# Nanobody edits against PqqA binding protein

The target is PqqA binding protein from Gammaproteobacteria.

Target sequence: MSELLQTSGMDRTQVPRIEKHFRFQWEPAQDCYVLLYPEGMIKMNGSAGEILAVCDGERSIDDIIDLLQTKFPDAGDLADDILEFLTVAHEKRWIAVN

Starting nanobody, numbered sequentially along the chain: EVQLVESGGGLVKPGGSLRLSCAASGFTDSILAMAWFRQAPGKEREFVSAIYPSGKTYYADSVKGRFTISRDNAKNSLYLQMNSLRAEDTAVYYCAARTPFNPFGEYGYWGQGTLVTVSS

Predicted structure:
């Protein structure tokens, strides 16, 4: 695939995974997913938690979109929300791709 | 706390123009989308336009070609340029925002609205 065709943002064939210095887990006390790191914790409520829960280093972004569209059939088209979140998460170094 | 404050509404004749603004404050740096909705008297609130941080935009069919959404990321401000206004555009216009911490498909943050009246 030519990288010259990508001006910015995420490619749907990329395979995201949570960066290794985070621990991603369900936190019963917070009733949500969290990212744990040495200096703190980030609550991953809402769509953020659902997206990160399927970022396993094996699913492409396209697979993630299909999975979540199936899981949340009443939420409408999720592709742009998922792509935008993954773009932000990559910029913040919460995730890595490939 | 998060605040969205709309301004720029008013009375305008058909064919005229208005520019709406929305000032956003109190957000962290995790906004997925900002949008305009509108609600005419006695009607359901309806989608008008949305913009993502990437610059990608969406418009309802009824406003496409006449309205332009834009965002100033440095000022954390959202705009709606409304041209060729029609009586059917009369409504209260709301600024809304969705973050990753909102459920899928939901805007979790709303302004109080600004009234646009299109009348002869």

All structures and binding effects here come from computation, not measurement.

## Asn102→Ser

In our computational screen, Asn102→Ser is predicted to weaken binding relative to the reference, the best design so far and at this point the starting nanobody. Asn102 in CDR3 forms a backbone-to-backbone hydrogen bond with target Ser47. Serine has the same backbone groups, and the mutant cannot be placed reliably, so contacts do not explain the loss.

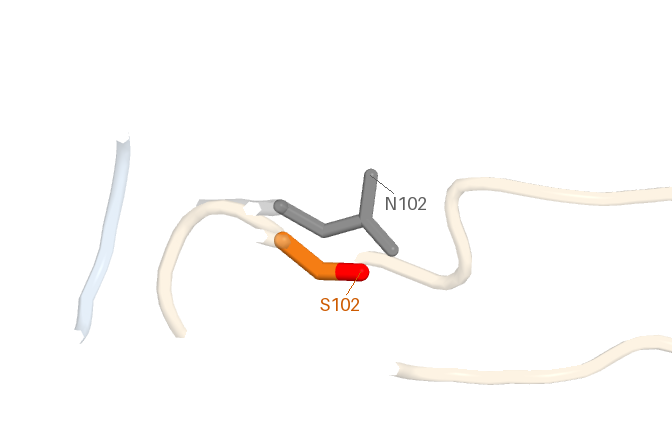
Asn102→Ser, with the old side chain gray and the new one orange; target residues, blue in close-ups, are too distant to appear here. Each close-up shows one of several predicted models, with close polar atoms joined by dashes; the description keeps to bonds found in a majority of the models.

## Pro53→Val, Tyr58→Glu, Arg98→Ile, Pro103→Arg

Here these four edits sharply lower predicted binding. In the reference, binder Arg98 forms a salt bridge with target Asp81, and binder Tyr58 hydrogen-bonds to target Asp80. Removing a positive charge and adding a negative one beside these acids may be costly, but the mutant's pose is uncertain and no edit is isolated.

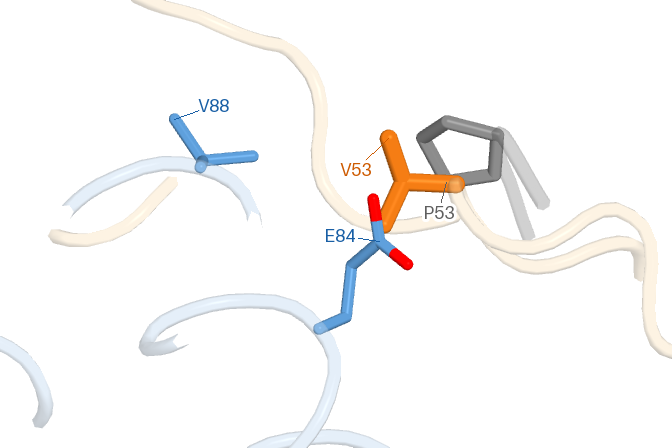
Pro53→Val near target Glu84 and Val88, with the mutant laid onto the reference pose.

## Pro53→Val

In silico, Pro53→Val alone reduces affinity relative to the reference. Both side chains rest against target Glu84 from CDR2. Binder Ser54 gains a hydrogen bond to that glutamate, but binder Leu32 loses its packing against target Asp81, and binder Pro100 loses a backbone hydrogen bond to target Ser47. These indirect losses may outweigh the gain.

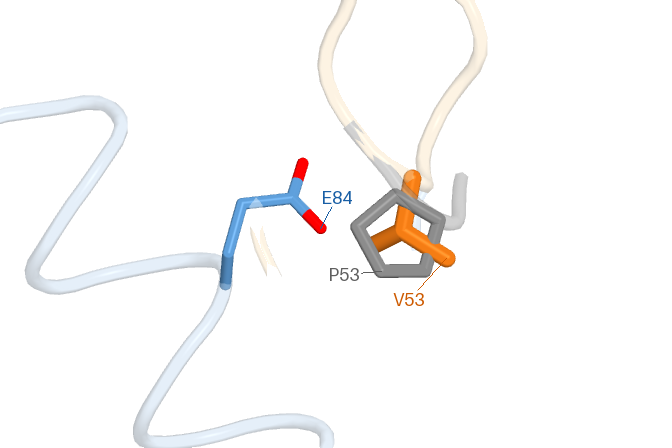
Pro53→Val beside target Glu84.

## Tyr58→Ile, Phe101→Asp, Pro103→Asn, Gly105→Leu

This combination is predicted to weaken binding greatly, and it yields no dependable pose. Binder Phe101 lies against target Met44, Asn45 and Ala48 in the reference, a largely nonpolar patch that probably suits aspartate poorly. Ile58 also lacks the hydroxyl that tyrosine offers target Asp80.

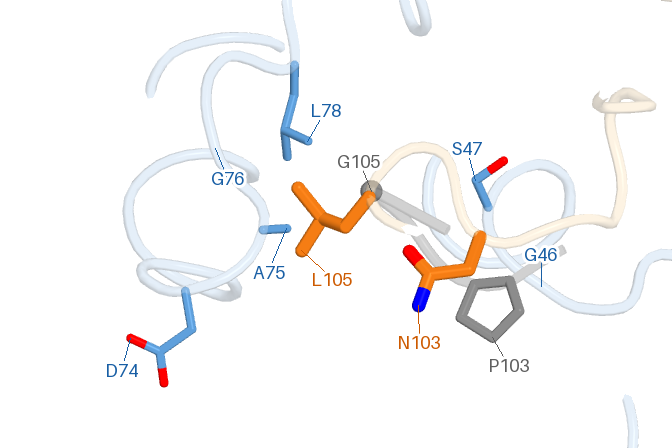
Gly105→Leu and Pro103→Asn laid onto the reference pose, near target Gly46, Ser47, Ala75 and Leu78.

## Arg98→Tyr

Here Arg98→Tyr lowers predicted binding by a wide margin. Neutral tyrosine cannot preserve the salt bridge from CDR3 to target Asp81. The new contacts are unresolved, but a plausible cause is that this acid loses its only positive partner.

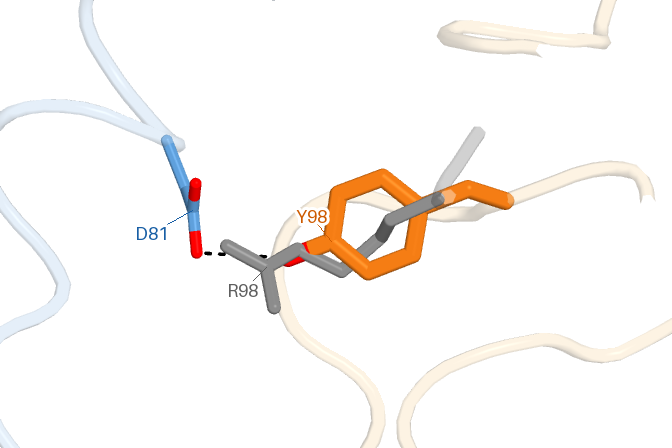
Arg98→Tyr beside target Asp81.

## Arg98→Ala

The computed affinity of the Arg98→Ala mutant falls far below the reference. Alanine has neither the charge nor the reach to pair with target Asp81, and no clear pose emerges. Since a small and a large replacement both fare badly, the missing salt bridge is a likelier cause than crowding.

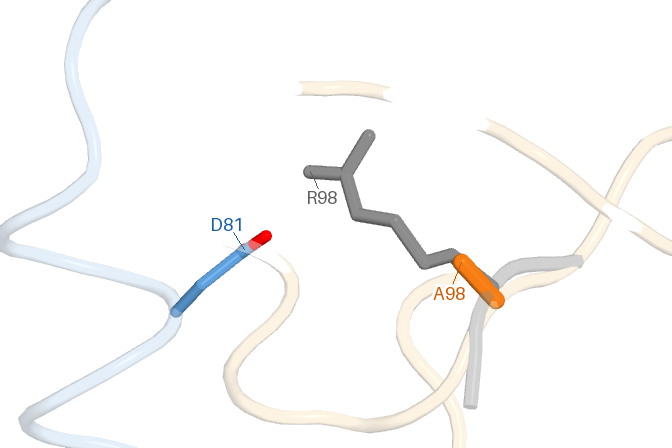
Arg98→Ala laid onto the reference pose, beside target Asp81.

## Pro100→Tyr

In our screen, Pro100→Tyr is predicted to strengthen binding greatly. Proline at this CDR3 position packs only against target Phe85. Tyrosine keeps that contact and the backbone hydrogen bonds to target Ser47 and Ala48, while extending its packing to Ala48, Val88 and Trp94. Binder Ser54 also gains a hydrogen bond to target Glu84. Fuller coverage of the hydrophobic patch probably explains the gain, since burying nonpolar surface away from water is favorable. This mutant becomes the reference.

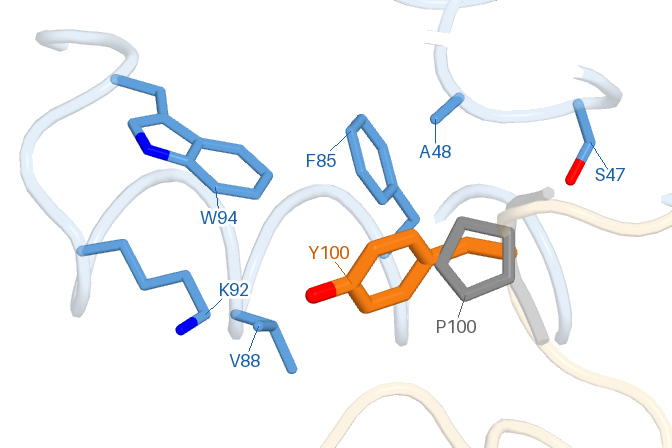
Pro100→Tyr among target Ser47, Ala48, Phe85, Val88, Lys92 and Trp94.

## Tyr58→Ile, Arg98→Lys, Tyr100→Pro, Gly105→Arg

Here the four edits steeply lower modelled binding and leave the pose in doubt. Restoring Pro100 presumably gives up the packing against target Val88 and Trp94. Lys98 and Arg105 offer positive charge at positions near target Asp81, but that does not rescue the combination.

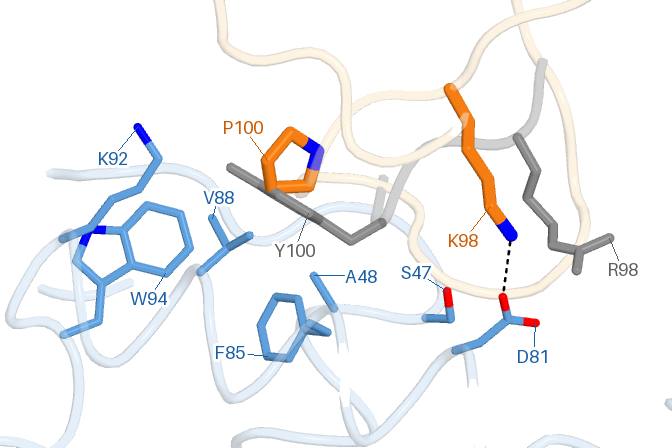
Tyr100→Pro and Arg98→Lys with target Asp81, Phe85, Val88 and Trp94.

## Leu32→Ile, Pro53→Asn, Ser54→Asp, Phe101→Met

In silico, this mutant's affinity drops far below the reference. Met101 still packs against target Met44 and Ala48 and reaches Trp94, but CDR1 and CDR2 lose much of their hold. Ile32 only grazes target Glu84, Asn53 and Asp54 make no lasting contact, and binder Tyr52 lets go of target Asp81 and Glu84. Repulsion between the new aspartate and that glutamate may contribute.

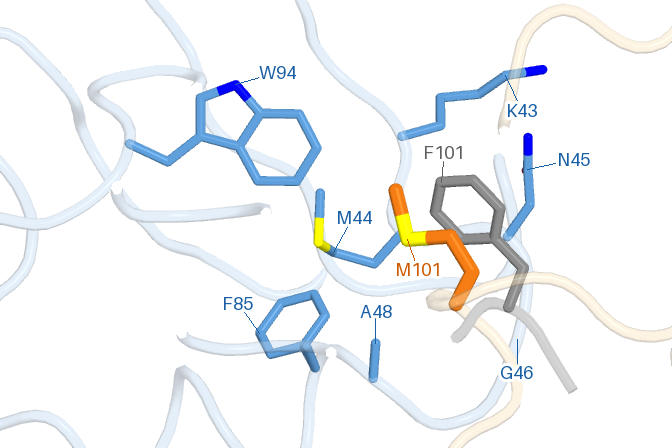
Phe101→Met near target Met44, Asn45, Ala48 and Trp94.

## Leu32→Lys, Tyr52→Asn, Pro53→Asn, Ser54→Arg

These edits are predicted to weaken binding severely. In the reference, binder Leu32, Tyr52 and Pro53 together cover target Asp80, Asp81, Glu84 and Phe85. The mutant has no trustworthy pose, but the result suggests that adding positive charge near an acidic helix does not make up for losing well-fitted side chains.

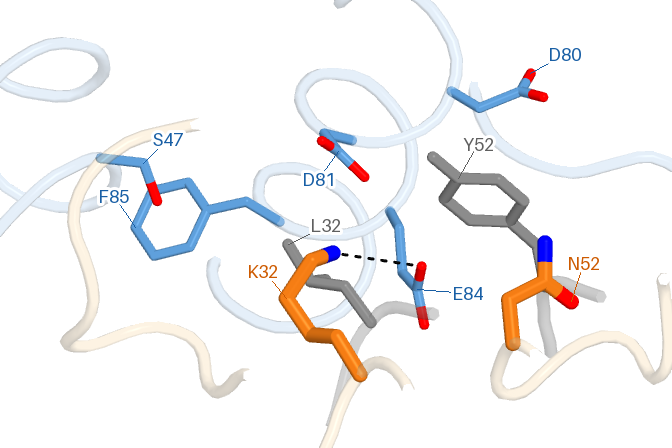
Leu32→Lys and Tyr52→Asn near target Asp80, Asp81, Glu84 and Phe85.

## Pro53→Asn, Ser54→Trp, Tyr58→Asn, Pro103→Asn

Here the combination greatly lowers expected binding. It replaces the binder's Ser54 and Tyr58, which hydrogen-bond to target Glu84 and Asp80 respectively, and removes two prolines that may stiffen the loops. Without a settled pose, these effects cannot be separated.

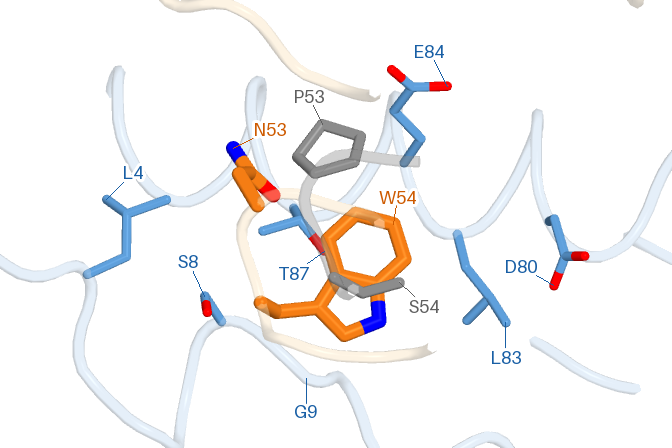
Ser54→Trp and Pro53→Asn near target Asp80, Leu83, Glu84 and Thr87.

## Pro53→Val, Ser54→Thr, Tyr100→Pro, Gly105→Arg

Computed affinity declines sharply for this mutant, whose placement is uncertain. Earlier single edits favor tyrosine over proline at 100 and proline over valine at 53. Reduced packing around target Val88 and Trp94 is therefore a likely contributor, while the effects of Thr54 and Arg105 remain unknown.

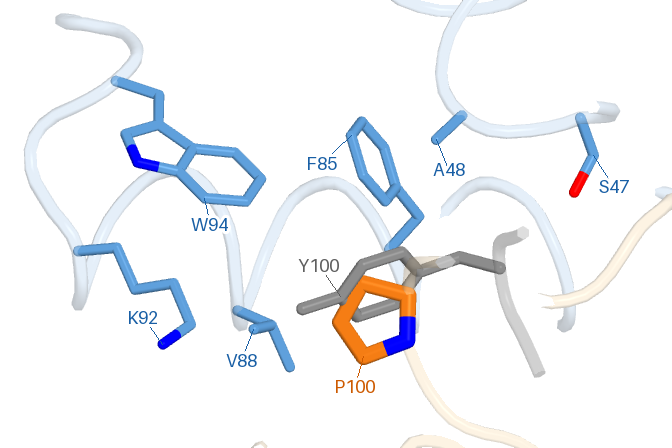
Tyr100→Pro facing target Ala48, Phe85, Val88 and Trp94.

## Tyr100→Leu, Phe101→Ser, Asn102→Ser, Phe104→Leu

In our screen, these CDR3 edits are predicted to weaken binding drastically. Binder Phe104 normally nestles among target Ser47, Glu50, Ile51, Leu68, Phe72, Leu78 and Ile82, while the rings at 100 and 101 cover neighboring patches. Shrinking all three probably leaves too little hydrophobic contact, though no reliable pose confirms this.

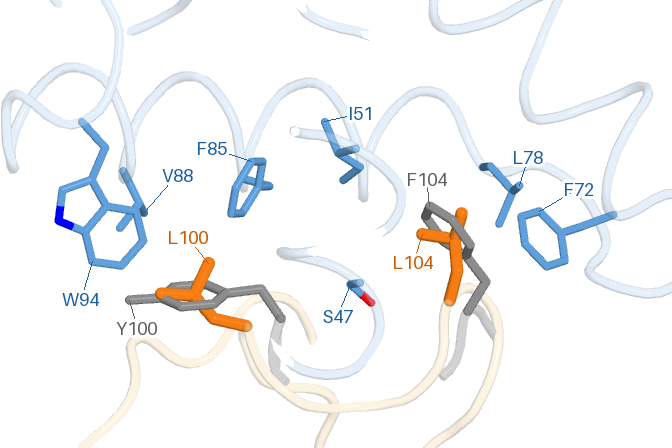
Phe104→Leu and Tyr100→Leu with target Ile51, Phe72, Leu78, Phe85, Val88 and Trp94.

## Pro53→Val, Tyr58→Glu, Tyr100→Met, Gly105→Lys

Here the four edits raise predicted binding, and all pass into the new reference. Flexible, nonpolar Met100 keeps contact with target Phe85, Val88 and Trp94 and reaches Ala89 and Lys92. The backbone hydrogen bonds to target Ser47 and Ala48 now come from binder Phe101. Where Gly105 made only glancing contact, Lys105 forms a salt bridge with target Asp81 and a hydrogen bond to the backbone of target Asp77.

These gains plausibly outweigh the drawbacks: Val53 only brushes the target, and Glu58 puts a negative charge near target Asp80. No single edit can take the credit.

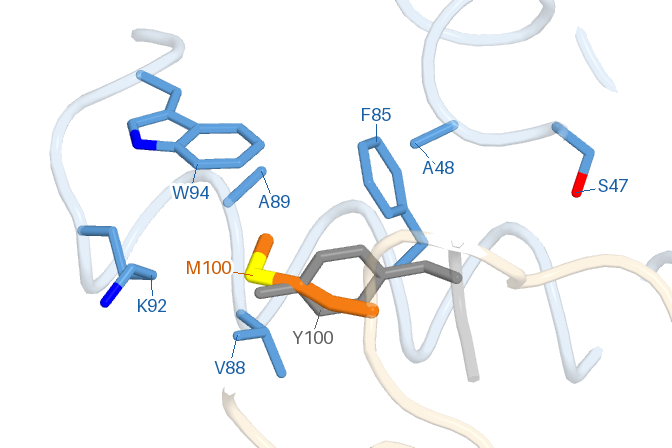
Tyr100→Met among target Phe85, Val88, Ala89, Lys92 and Trp94.

## Ser30→Leu, Ala33→Val, Met100→Pro, Gly108→Ala

In silico, affinity falls far below the reference, and the mutant's contacts cannot be assigned. Binder positions 30, 33 and 108 have little or no target contact beforehand. The main suspect is Met100→Pro, since proline is probably too compact to span the patch around target Phe85 and Trp94.

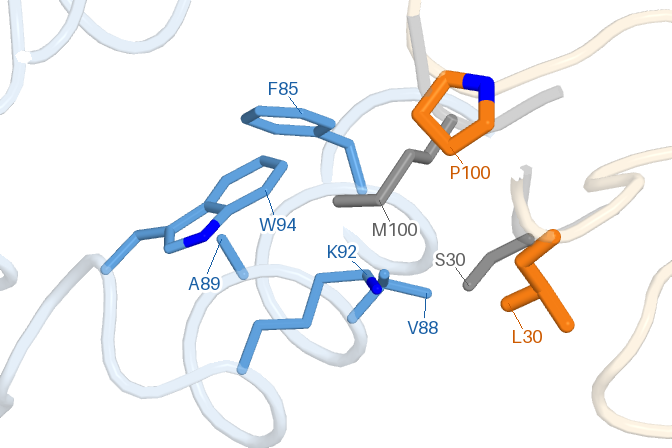
Met100→Pro and Ser30→Leu with target Phe85, Val88, Ala89, Lys92 and Trp94.

## Ser54→Tyr, Lys56→Asp, Phe101→Leu, Lys105→Asn

This set is predicted to weaken binding greatly. It removes the salt bridges from binder Lys56 and Lys105 to target Asp80 and Asp81, and adds an acid nearby. Charge mismatch is a reasonable inference, although the pose is unresolved and the edits at 54 and 101 also alter contact residues.

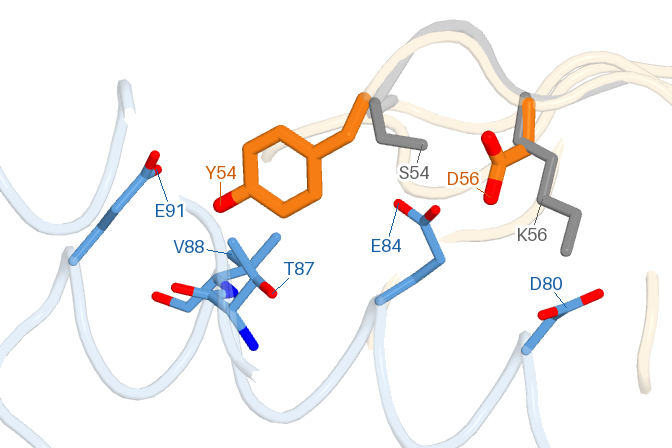
Ser54→Tyr and Lys56→Asp laid onto the reference pose, near target Asp80, Glu84, Thr87 and Val88.

## Ala33→Val, Arg98→Tyr, Asn102→Ser, Pro103→Asp

Here the combination raises modelled binding and becomes the reference. Tyr98 replaces arginine's salt bridge to target Asp81 with packing and a hydrogen bond. Ser102 makes backbone hydrogen bonds with target Ser47, which Asn102 only skims in the previous reference. Val33 stays off the target, and Asp103 gives up proline's packing against target Ser47, Ala48, Ile51 and Phe85, so contacts explain the gain only partly.

Arg98→Tyr and Asn102→Ser are each unfavorable alone in the starting nanobody. Tyrosine may be tolerated now because binder Lys105 supplies the positive partner for target Asp81.

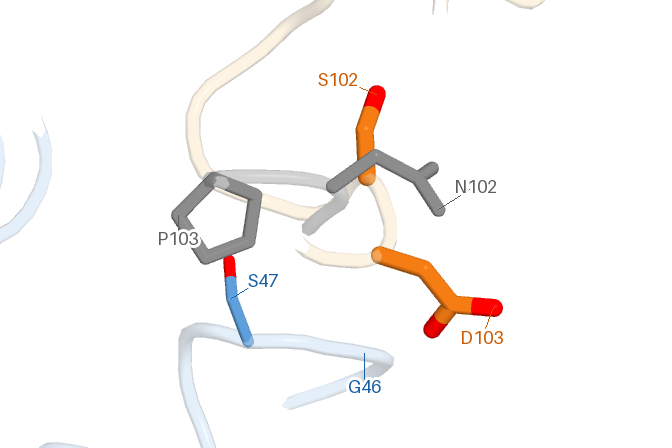
Pro103→Asp and Asn102→Ser near target Gly46 and Ser47, with the old binder laid onto the new pose.

## Leu32→Arg

The computed affinity of the Leu32→Arg mutant declines steeply, so the reference stands. Leu32 in CDR1 rests against target Glu84. Arginine could in principle pair with that acid, yet no convincing pose results, suggesting that fit matters more than charge at this spot.

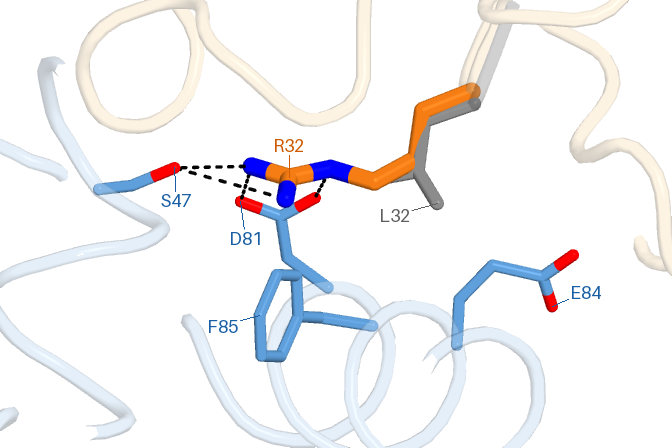
Leu32→Arg near target Ser47, Asp81, Glu84 and Phe85.

## The resulting design and what the target favors

The best design carries Ala33→Val, Pro53→Val, Tyr58→Glu, Arg98→Tyr, Pro100→Met, Asn102→Ser, Pro103→Asp and Gly105→Lys. It has a confidently modelled interface and is predicted to bind far better than the start.

Final sequence: EVQLVESGGGLVKPGGSLRLSCAASGFTDSILVMAWFRQAPGKEREFVSAIYVSGKTEYADSVKGRFTISRDNAKNSLYLQMNSLRAEDTAVYYCAAYTMFSDFKEYGYWGQGTLVTVSS

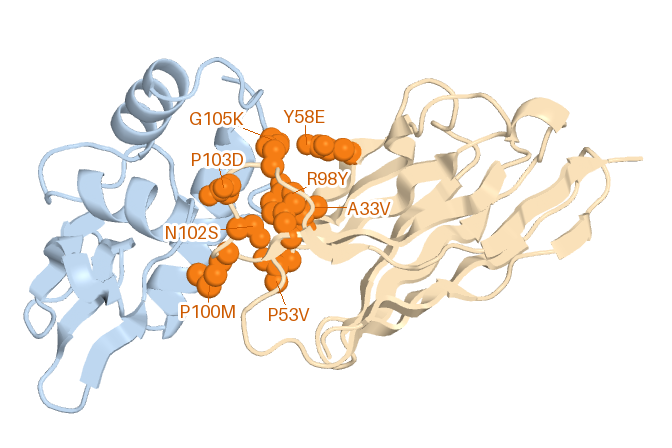
The whole final complex, with the target pale blue, the binder pale orange and side chains that differ from the start as orange spheres.

The predictions favor a CDR3 that covers the target's hydrophobic patches with large side chains. Methionine or tyrosine at binder position 100 lies over target Phe85, Val88 and Trp94. Binder Phe101 meets target Met44 and Ala48, and binder Phe104 meets target Ile51, Phe72 and Leu78. The loop's backbone also hydrogen-bonds to target Ser47.

Along the acidic helix, they favor well-placed positive charges: binder Lys56 for target Asp80, and binder Lys105 or Arg98 for target Asp81. The binder's Tyr52 and Ser54 add hydrogen bonds there, and its Leu32 adds packing. Support for positions 52, 54, 56, 101, 104 and 105 comes only from contacts and combined edits.

The predictions disfavor proline at 100, arginine at 32, shrinking the CDR3 aromatics together, and leaving target Asp81 without a positive partner.